Researcher: The target is an SH3 domain-containing protein from an unclassified Roseitalea, possibly just one domain of it: MFFQFPPDTIVLGRMRYERPYENPISVRAGDAVRLDEVESKSTDIIGWVWCRGRDGREGWTPQAWLERRGEEWVIQRDFSALELNVEPGDRFLAHFGESGFLFVENARGEKGWVPDGAVELAVN

The starting design is a 90-residue minibinder: MIRTFDFPESGIRVEVDEDEGEVYVSVEDGDEDEDFVVIANFFGDGSSLTLLERDGKFYLFLSRFQILQELTPEEAEEVLEEYEEWLERQ

Predicted structure:
């Protein structure tokens, strides 16, 4: 499920999270991807499907961002599956959420995904 | 304990009973006195993800991140699909 944060929203790391993939799928709007139905059904993560791009990189891809075109799938937005590591107390600028993950920017300016359970809204 | 969330742009107030896992919704606008319907509520770890409806409009409420967002009917259907999958796991 997609939602937007208000501008300048800060979230803080509440636990340690280690990203599982160093070089996951990265695609642009209009790119075709190959959806692996078997791998996609092997997880408890709702709203994400396992995909492979033309360059062979794979990763969890938001199902809602894909459109079926005949026998293949096409991503409708630029997308990188890169996740970020989280340590307790880390500060992130939160942009939006999708199906249990947040797209954020860390203090080093890196952008990527974190599980929404790994962070919490900063309290003034 | 009851937590209250106010959303000034819409005039909507959401109250979450953290002990019972229940959500109550009201409006501050005196011109329309219609009740919200809670269609779906994912409650866990002291927080709610809730699908609300009033007068044909749908809203996503996220207590943990203090979000209230109007949804298209298509987006509301996606939330319902997630809720149904969540129910199967309970």

How does it sit?

Modeller: The structures and binding changes here are all computed, with none measured at the bench. The binder's Leu62, Ile67 and Gln69 gather around target Phe3, and Gln69 hydrogen-bonds to the backbone on either side of it. A binder loop sets Arg64 and Phe65 against target Asp116 and its surroundings, while the binder's helix meets target Met1 and Ile46.

Researcher: In the binder, Arg64 bonds to the backbone of target Asp116 and Val119, Phe65 touches target Phe5, Leu102 and Asp116, and Gln69 bonds to target Phe2 and Gln4. What affinity change is expected from arginine 64 to alanine, phenylalanine 65 to tryptophan and glutamine 69 to glutamate?

Modeller: A large decrease, with no reliable placement of the binder. Losing hydrogen-bond donors or crowding the loop could be responsible, but the three replacements cannot be separated.

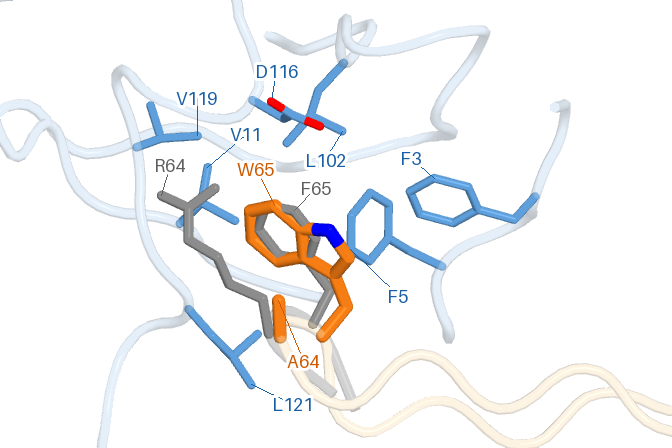
Binder phenylalanine 65 to tryptophan and arginine 64 to alanine, old side chains gray and new orange, with target residues including Phe5, Leu102 and Asp116 in blue. Throughout, dashed lines are the polar contacts of just the one model drawn; the text counts only contacts that most of the models share.

Researcher: On the binder's helix, Glu82 rests on target Ile46 and Glu85 grazes it. Does a variant with arginine 64 to glutamine, glutamate 82 to aspartate and glutamate 85 to aspartate lose or gain affinity?

Modeller: Neither, by the prediction, so the starting design stays. Gln64 keeps the backbone bond to target Asp116 but not Val119, and both shorter aspartates largely withdraw from target Ile46. A neutral donor seems tolerable at 64.

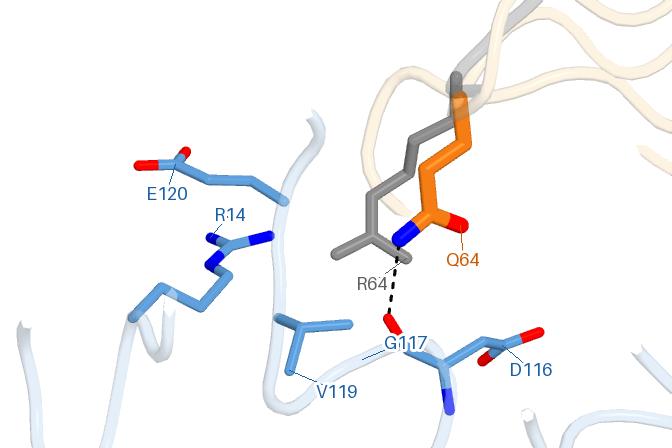
Binder arginine 64 to glutamine, beside target Arg14, Asp116 and Val119.

Researcher: Binder Leu60 and Val79 touch target Met1, while Leu71 has no lasting contact. Is complex formation favoured by leucine 60 to valine, leucine 71 to valine and valine 79 to isoleucine?

Modeller: It is predicted to be essentially unaffected, and none is kept. Val60 still meets target Met1, binder Leu62 joins it, and Val71 and Ile79 only brush it. The flexible methionine may accommodate modest hydrophobic reshuffling.

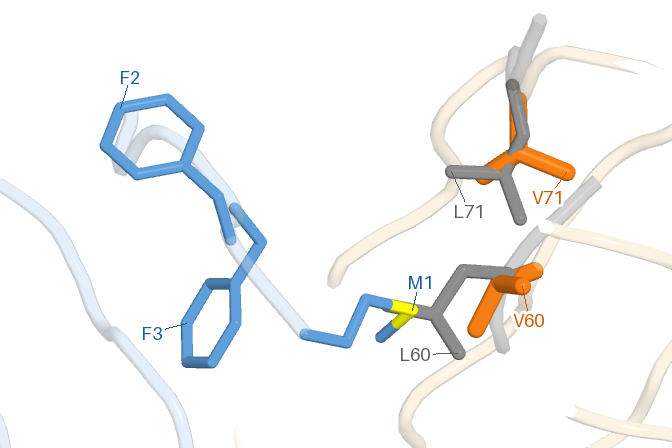
Binder leucine 60 to valine and leucine 71 to valine, near target Met1, Phe2 and Phe3.

Researcher: Binder Arg89 lies against target Ile46. What is the expected affinity change for arginine 89 to lysine and leucine 71 to tyrosine, with the backbone-bonding arginine 64 to leucine?

Modeller: A large decrease, without a dependable pose. Leucine's side chain cannot donate hydrogen bonds, a plausible cause, though the other replacements may contribute.

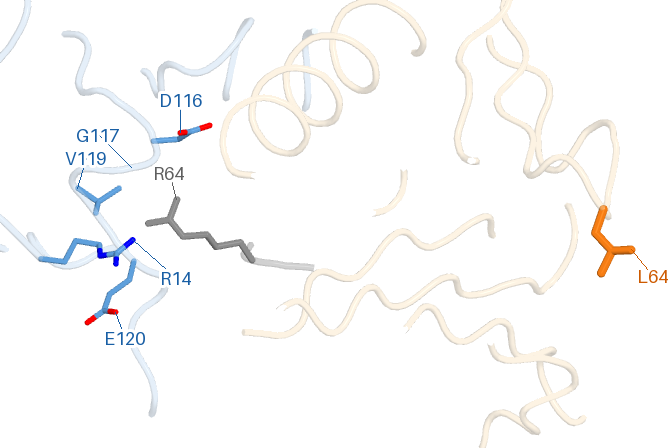
Binder arginine 64 to leucine, laid onto the earlier design's pose beside target Arg14, Asp116 and Val119.

Researcher: Binder Arg64 also sits near the like charge of target Arg14. Is affinity lost or gained with arginine 64 to lysine, plus glutamate 82 to glutamine and glutamate 85 to lysine beside target Ile46?

Modeller: The variant gains predicted affinity, and all three carry forward into the best design so far. Lys64 keeps both backbone bonds without that close approach to target Arg14. Gln82 touches target Met1 and Ile46, and hydrogen-bonds to target Ser99 and the Met1 backbone. Lys85 skims target Ile46 and Gln63. Binder Phe42 now reaches target Met1, and Phe65 reaches target Phe3. Reduced repulsion and extra bonds may both help, but no single replacement can take the credit.

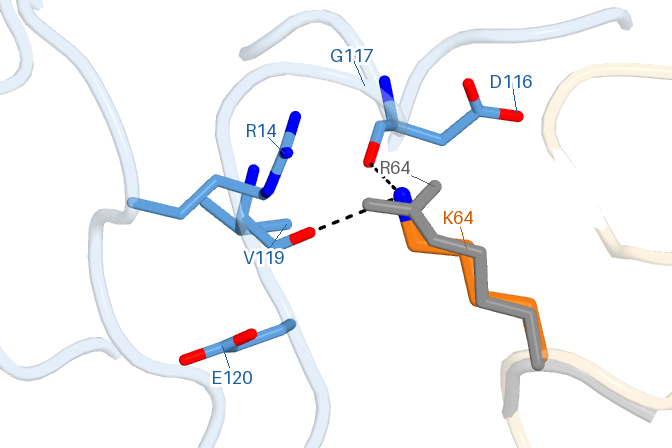
Binder arginine 64 to lysine, with target Arg14, Asp116 and Val119.

Researcher: Binder Gln69 lies on target Phe3 and bonds to the flanking backbone. Does glutamine 69 to threonine favour or disfavour the complex?

Modeller: It is strongly disfavoured in the prediction. Thr69 makes no consistent contact, and binder Gln82 leaves target Ile46. Threonine is polar, but probably too short to replace an amide that can both donate to and accept from the backbone.

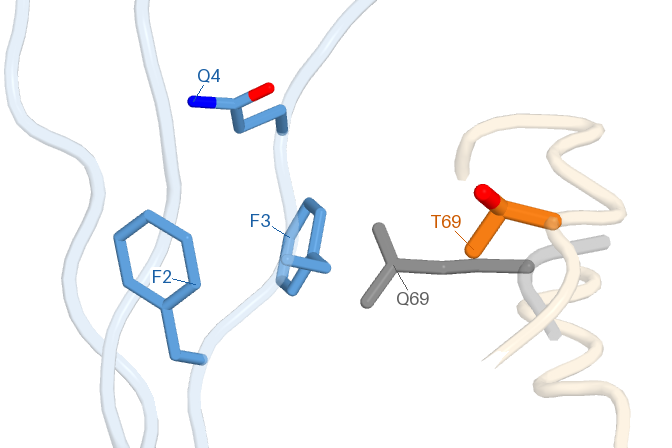
Binder glutamine 69 to threonine, opposite target Phe2, Phe3 and Gln4.

Researcher: In the binder, Leu62 touches target Phe3, Lys64 holds the target backbone, and Arg89 now meets target Asp44 as well as Ile46. What should happen to affinity with leucine 62 to tyrosine, lysine 64 to phenylalanine and arginine 89 to glutamate?

Modeller: A large predicted decrease, with the pose uncertain. Phe64 removes a donor and Glu89 could repel target Asp44, but the combination says little about any one replacement.

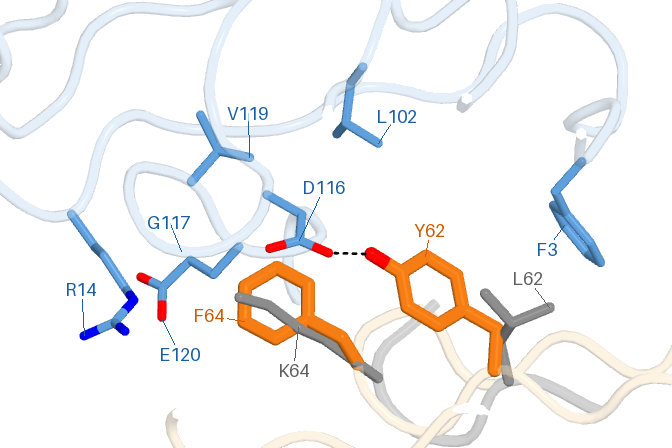
Binder lysine 64 to phenylalanine and leucine 62 to tyrosine, near target Phe3, Asp116 and Val119.

Researcher: Binder Arg89's contacts include a hydrogen bond to the backbone of target Asp44. Does arginine 89 to lysine alone lose or gain affinity?

Modeller: Modelled affinity stays about level, so Arg89 remains. Lys89 trades that bond for a salt bridge to target Asp44 and still touches target Ile46. Either long, positive side chain appears to suit this spot.

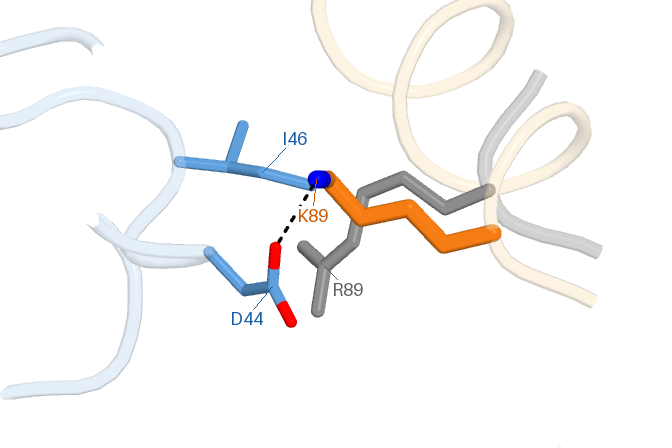
Binder arginine 89 to lysine, beside target Asp44 and Ile46.

Researcher: Returning to the binder's bonds with target Phe2 and Gln4, is complex formation favoured by glutamine 69 to leucine?

Modeller: It is predicted to be heavily disfavoured, and no trustworthy pose emerges. Leucine offers similar bulk without the amide, which suggests that hydrophobic contact cannot substitute for those bonds.

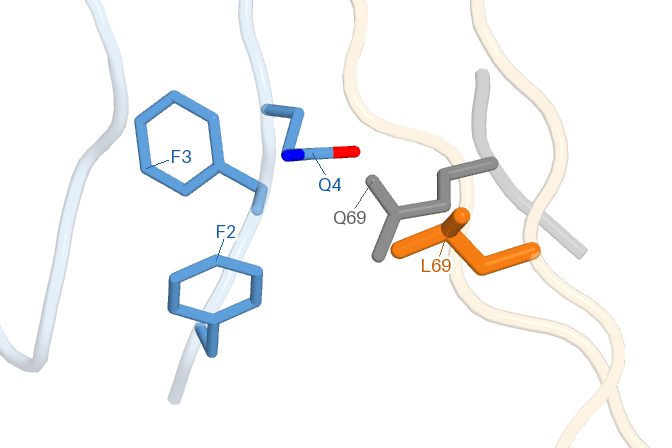
Binder glutamine 69 to leucine, laid onto the earlier design's pose by target Phe2, Phe3 and Gln4.

Researcher: Binder Leu62 and Phe65 share target Phe3, and Val79 touches target Met1. What affinity change is expected for leucine 62 to phenylalanine, phenylalanine 65 to leucine and valine 79 to phenylalanine?

Modeller: A steep decrease. All three remain hydrophobic, so shape probably matters, but without a reliable pose the contacts cannot explain it.

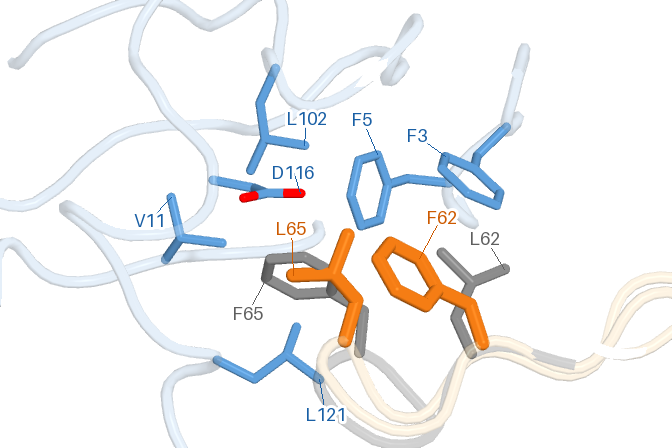
Binder phenylalanine 65 to leucine and leucine 62 to phenylalanine, among target Phe3, Phe5 and Leu102.

Researcher: Binder Lys64 bonds to target Asp116 and Val119. Does lysine 64 to alanine lose or gain affinity against the best design so far?

Modeller: It loses a great deal of predicted affinity. Ala64 merely grazes target Leu121, and binder Phe42 and Leu49 come off target Met1. This single replacement suggests that donating to the backbone carbonyls helps seat the wider interface.

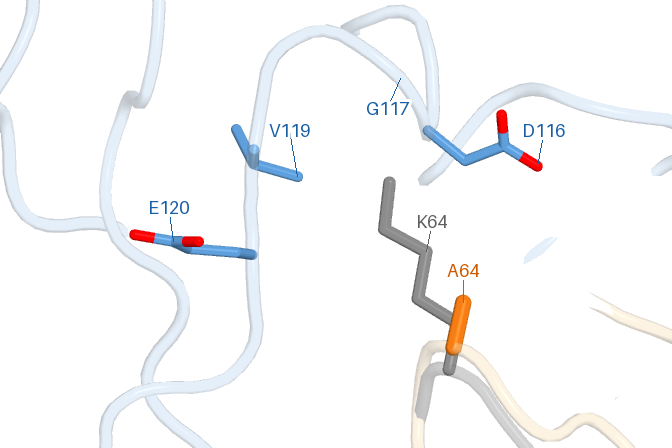
Binder lysine 64 to alanine, facing target Asp116 and Val119.

Researcher: Binder Leu62 rests on target Phe3. Is the complex favoured or disfavoured by leucine 62 to tryptophan?

Modeller: Strongly disfavoured, as modelled. Trp62 touches target Phe3, Leu102 and Asp116, but binder Phe65 leaves target Phe3 and Gln82 loses its bond to target Ser99. The double ring may be too bulky, although the contacts alone do not settle it.

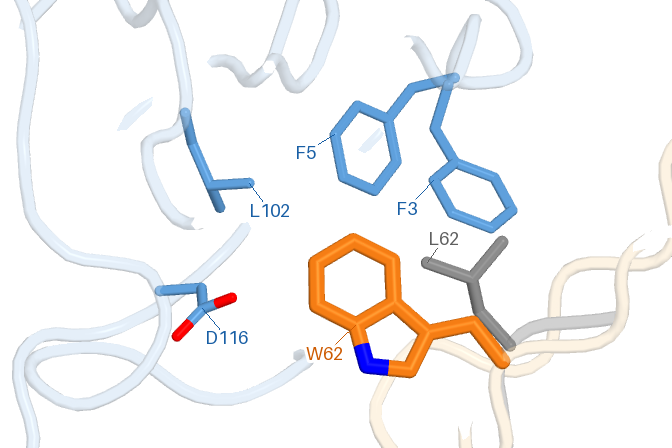
Binder leucine 62 to tryptophan, with target Phe3, Leu102 and Asp116.

Researcher: Binder Lys64 and Arg89 both bond to target backbone, while Lys85 skims target Ile46 and Gln63. What is the expected affinity change for lysine 64 to glutamate, lysine 85 to glutamate and arginine 89 to lysine?

Modeller: A decrease. Glu85 rests on target Ile46 and Lys89 forms a salt bridge with target Asp44, but Glu64 loses both backbone bonds. A carboxylate cannot donate to carbonyls, making position 64 the likeliest cause, though it is not isolated.

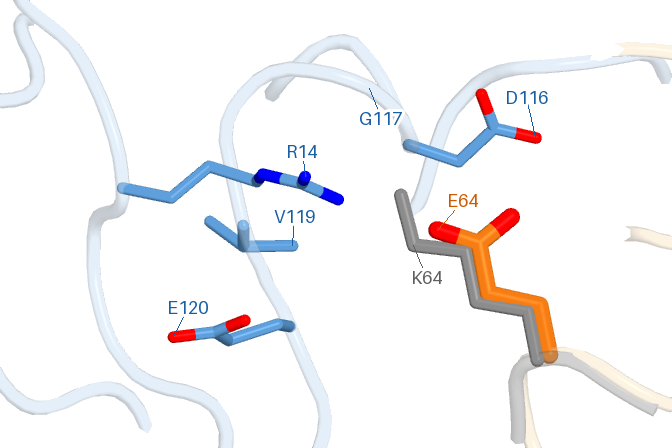
Binder lysine 64 to glutamate, near target Arg14, Asp116 and Val119.

Researcher: Binder Leu49 touches target Met1, while Leu62 and Gln69 meet target Phe3. Is affinity lost or gained with leucine 49 to glutamate, leucine 62 to isoleucine and glutamine 69 to leucine?

Modeller: Predicted affinity drops sharply. All three keep those partners, and Leu69 adds target Pro6, but its backbone bonds are gone. That could suffice, since the same leucine alone is also very costly.

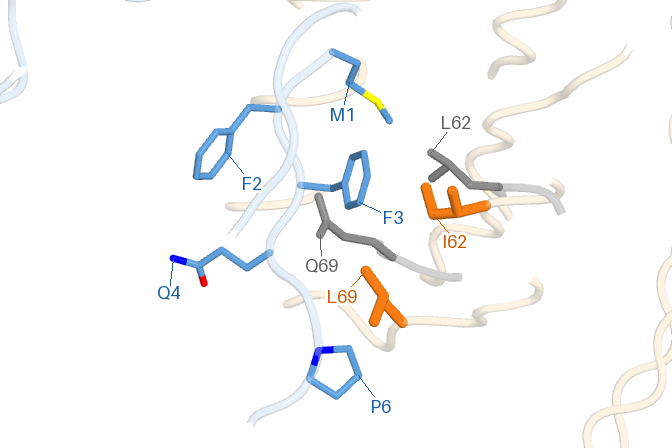
Binder glutamine 69 to leucine and leucine 62 to isoleucine, along target Phe2, Phe3, Gln4 and Pro6.

Researcher: Binder Gln82 bonds to target Met1 and Ser99 and touches target Ile46. Does glutamine 82 to asparagine favour complex formation?

Modeller: The prediction hardly moves, and Gln82 stays. The shorter Asn82 keeps only the contact with target Ile46, so those hydrogen bonds seem dispensable.

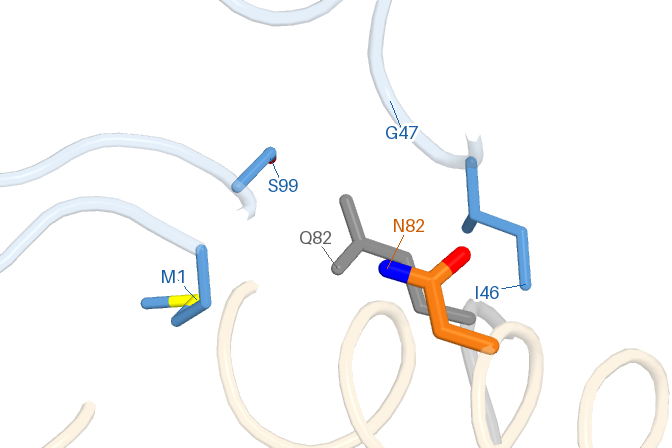
Binder glutamine 82 to asparagine, beside target Met1, Ile46 and Ser99.

Researcher: What affinity change is expected for leucine 62 to tyrosine alone, where the binder meets target Phe3?

Modeller: An increase, and the replacement is kept. Tyr62 stays on target Phe3 and adds a hydrogen bond to target Asp116. Binder Leu60 gains target Met1 and Phe3, while Phe65 exchanges target Phe3 for Val11. A single ring tipped with a hydroxyl probably serves both the aromatic and the acidic neighbour without tryptophan's bulk. The earlier loss involving this tyrosine therefore likely comes from the accompanying replacements.

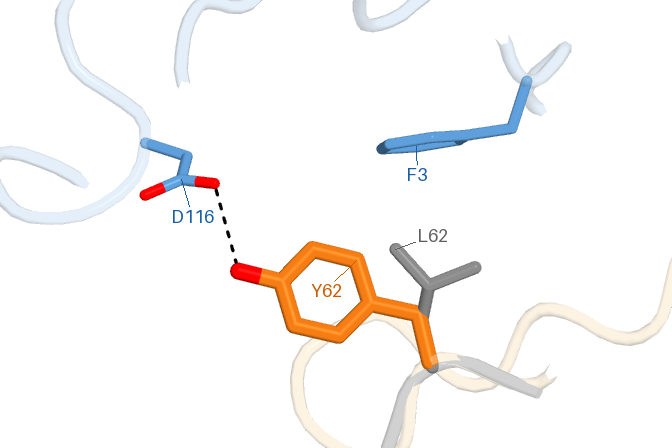
Binder leucine 62 to tyrosine, with target Phe3 and Asp116.

Researcher: Which design is best overall?

Modeller: The one combining leucine 62 to tyrosine, arginine 64 to lysine, glutamate 82 to glutamine and glutamate 85 to lysine. It has a confidently modelled interface and far better predicted binding than the start: MIRTFDFPESGIRVEVDEDEGEVYVSVEDGDEDEDFVVIANFFGDGSSLTLLERDGKFYLFYSKFQILQELTPEEAEEVLEQYEKWLERQ

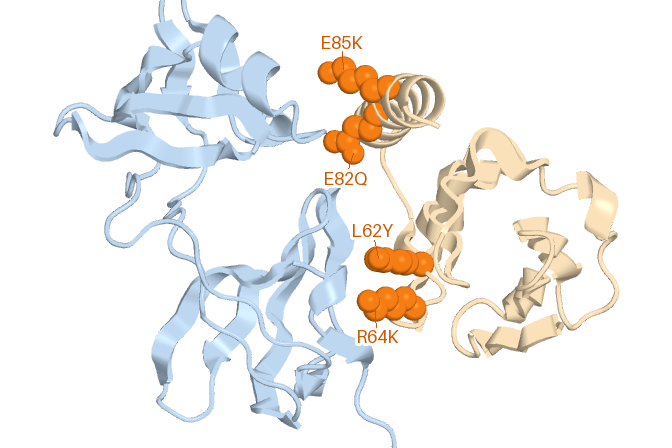
The whole final complex, target pale blue and binder pale orange, with side chains that differ from the start as orange spheres.

Researcher: What does this target want from a binder?

Modeller: The predictions favour hydrogen bonds to two stretches of target backbone: glutamine at binder position 69 for target Phe2 and Gln4, and a long donor such as lysine at 64 for target Asp116 and Val119. They also favour tyrosine at 62, linking target Phe3 and Asp116. Around these, the best design keeps binder Phe65 and Ile67 on the hydrophobic patch containing target Phe5, and nonpolar side chains around target Met1. On the binder's helix, arginine or lysine suits 89, and either amide suits 82.

They disfavour threonine or leucine at binder position 69, tryptophan at 62 and alanine at 64. Larger nonpolar or acidic side chains at 64 also look worth avoiding, though that evidence comes only from combined replacements.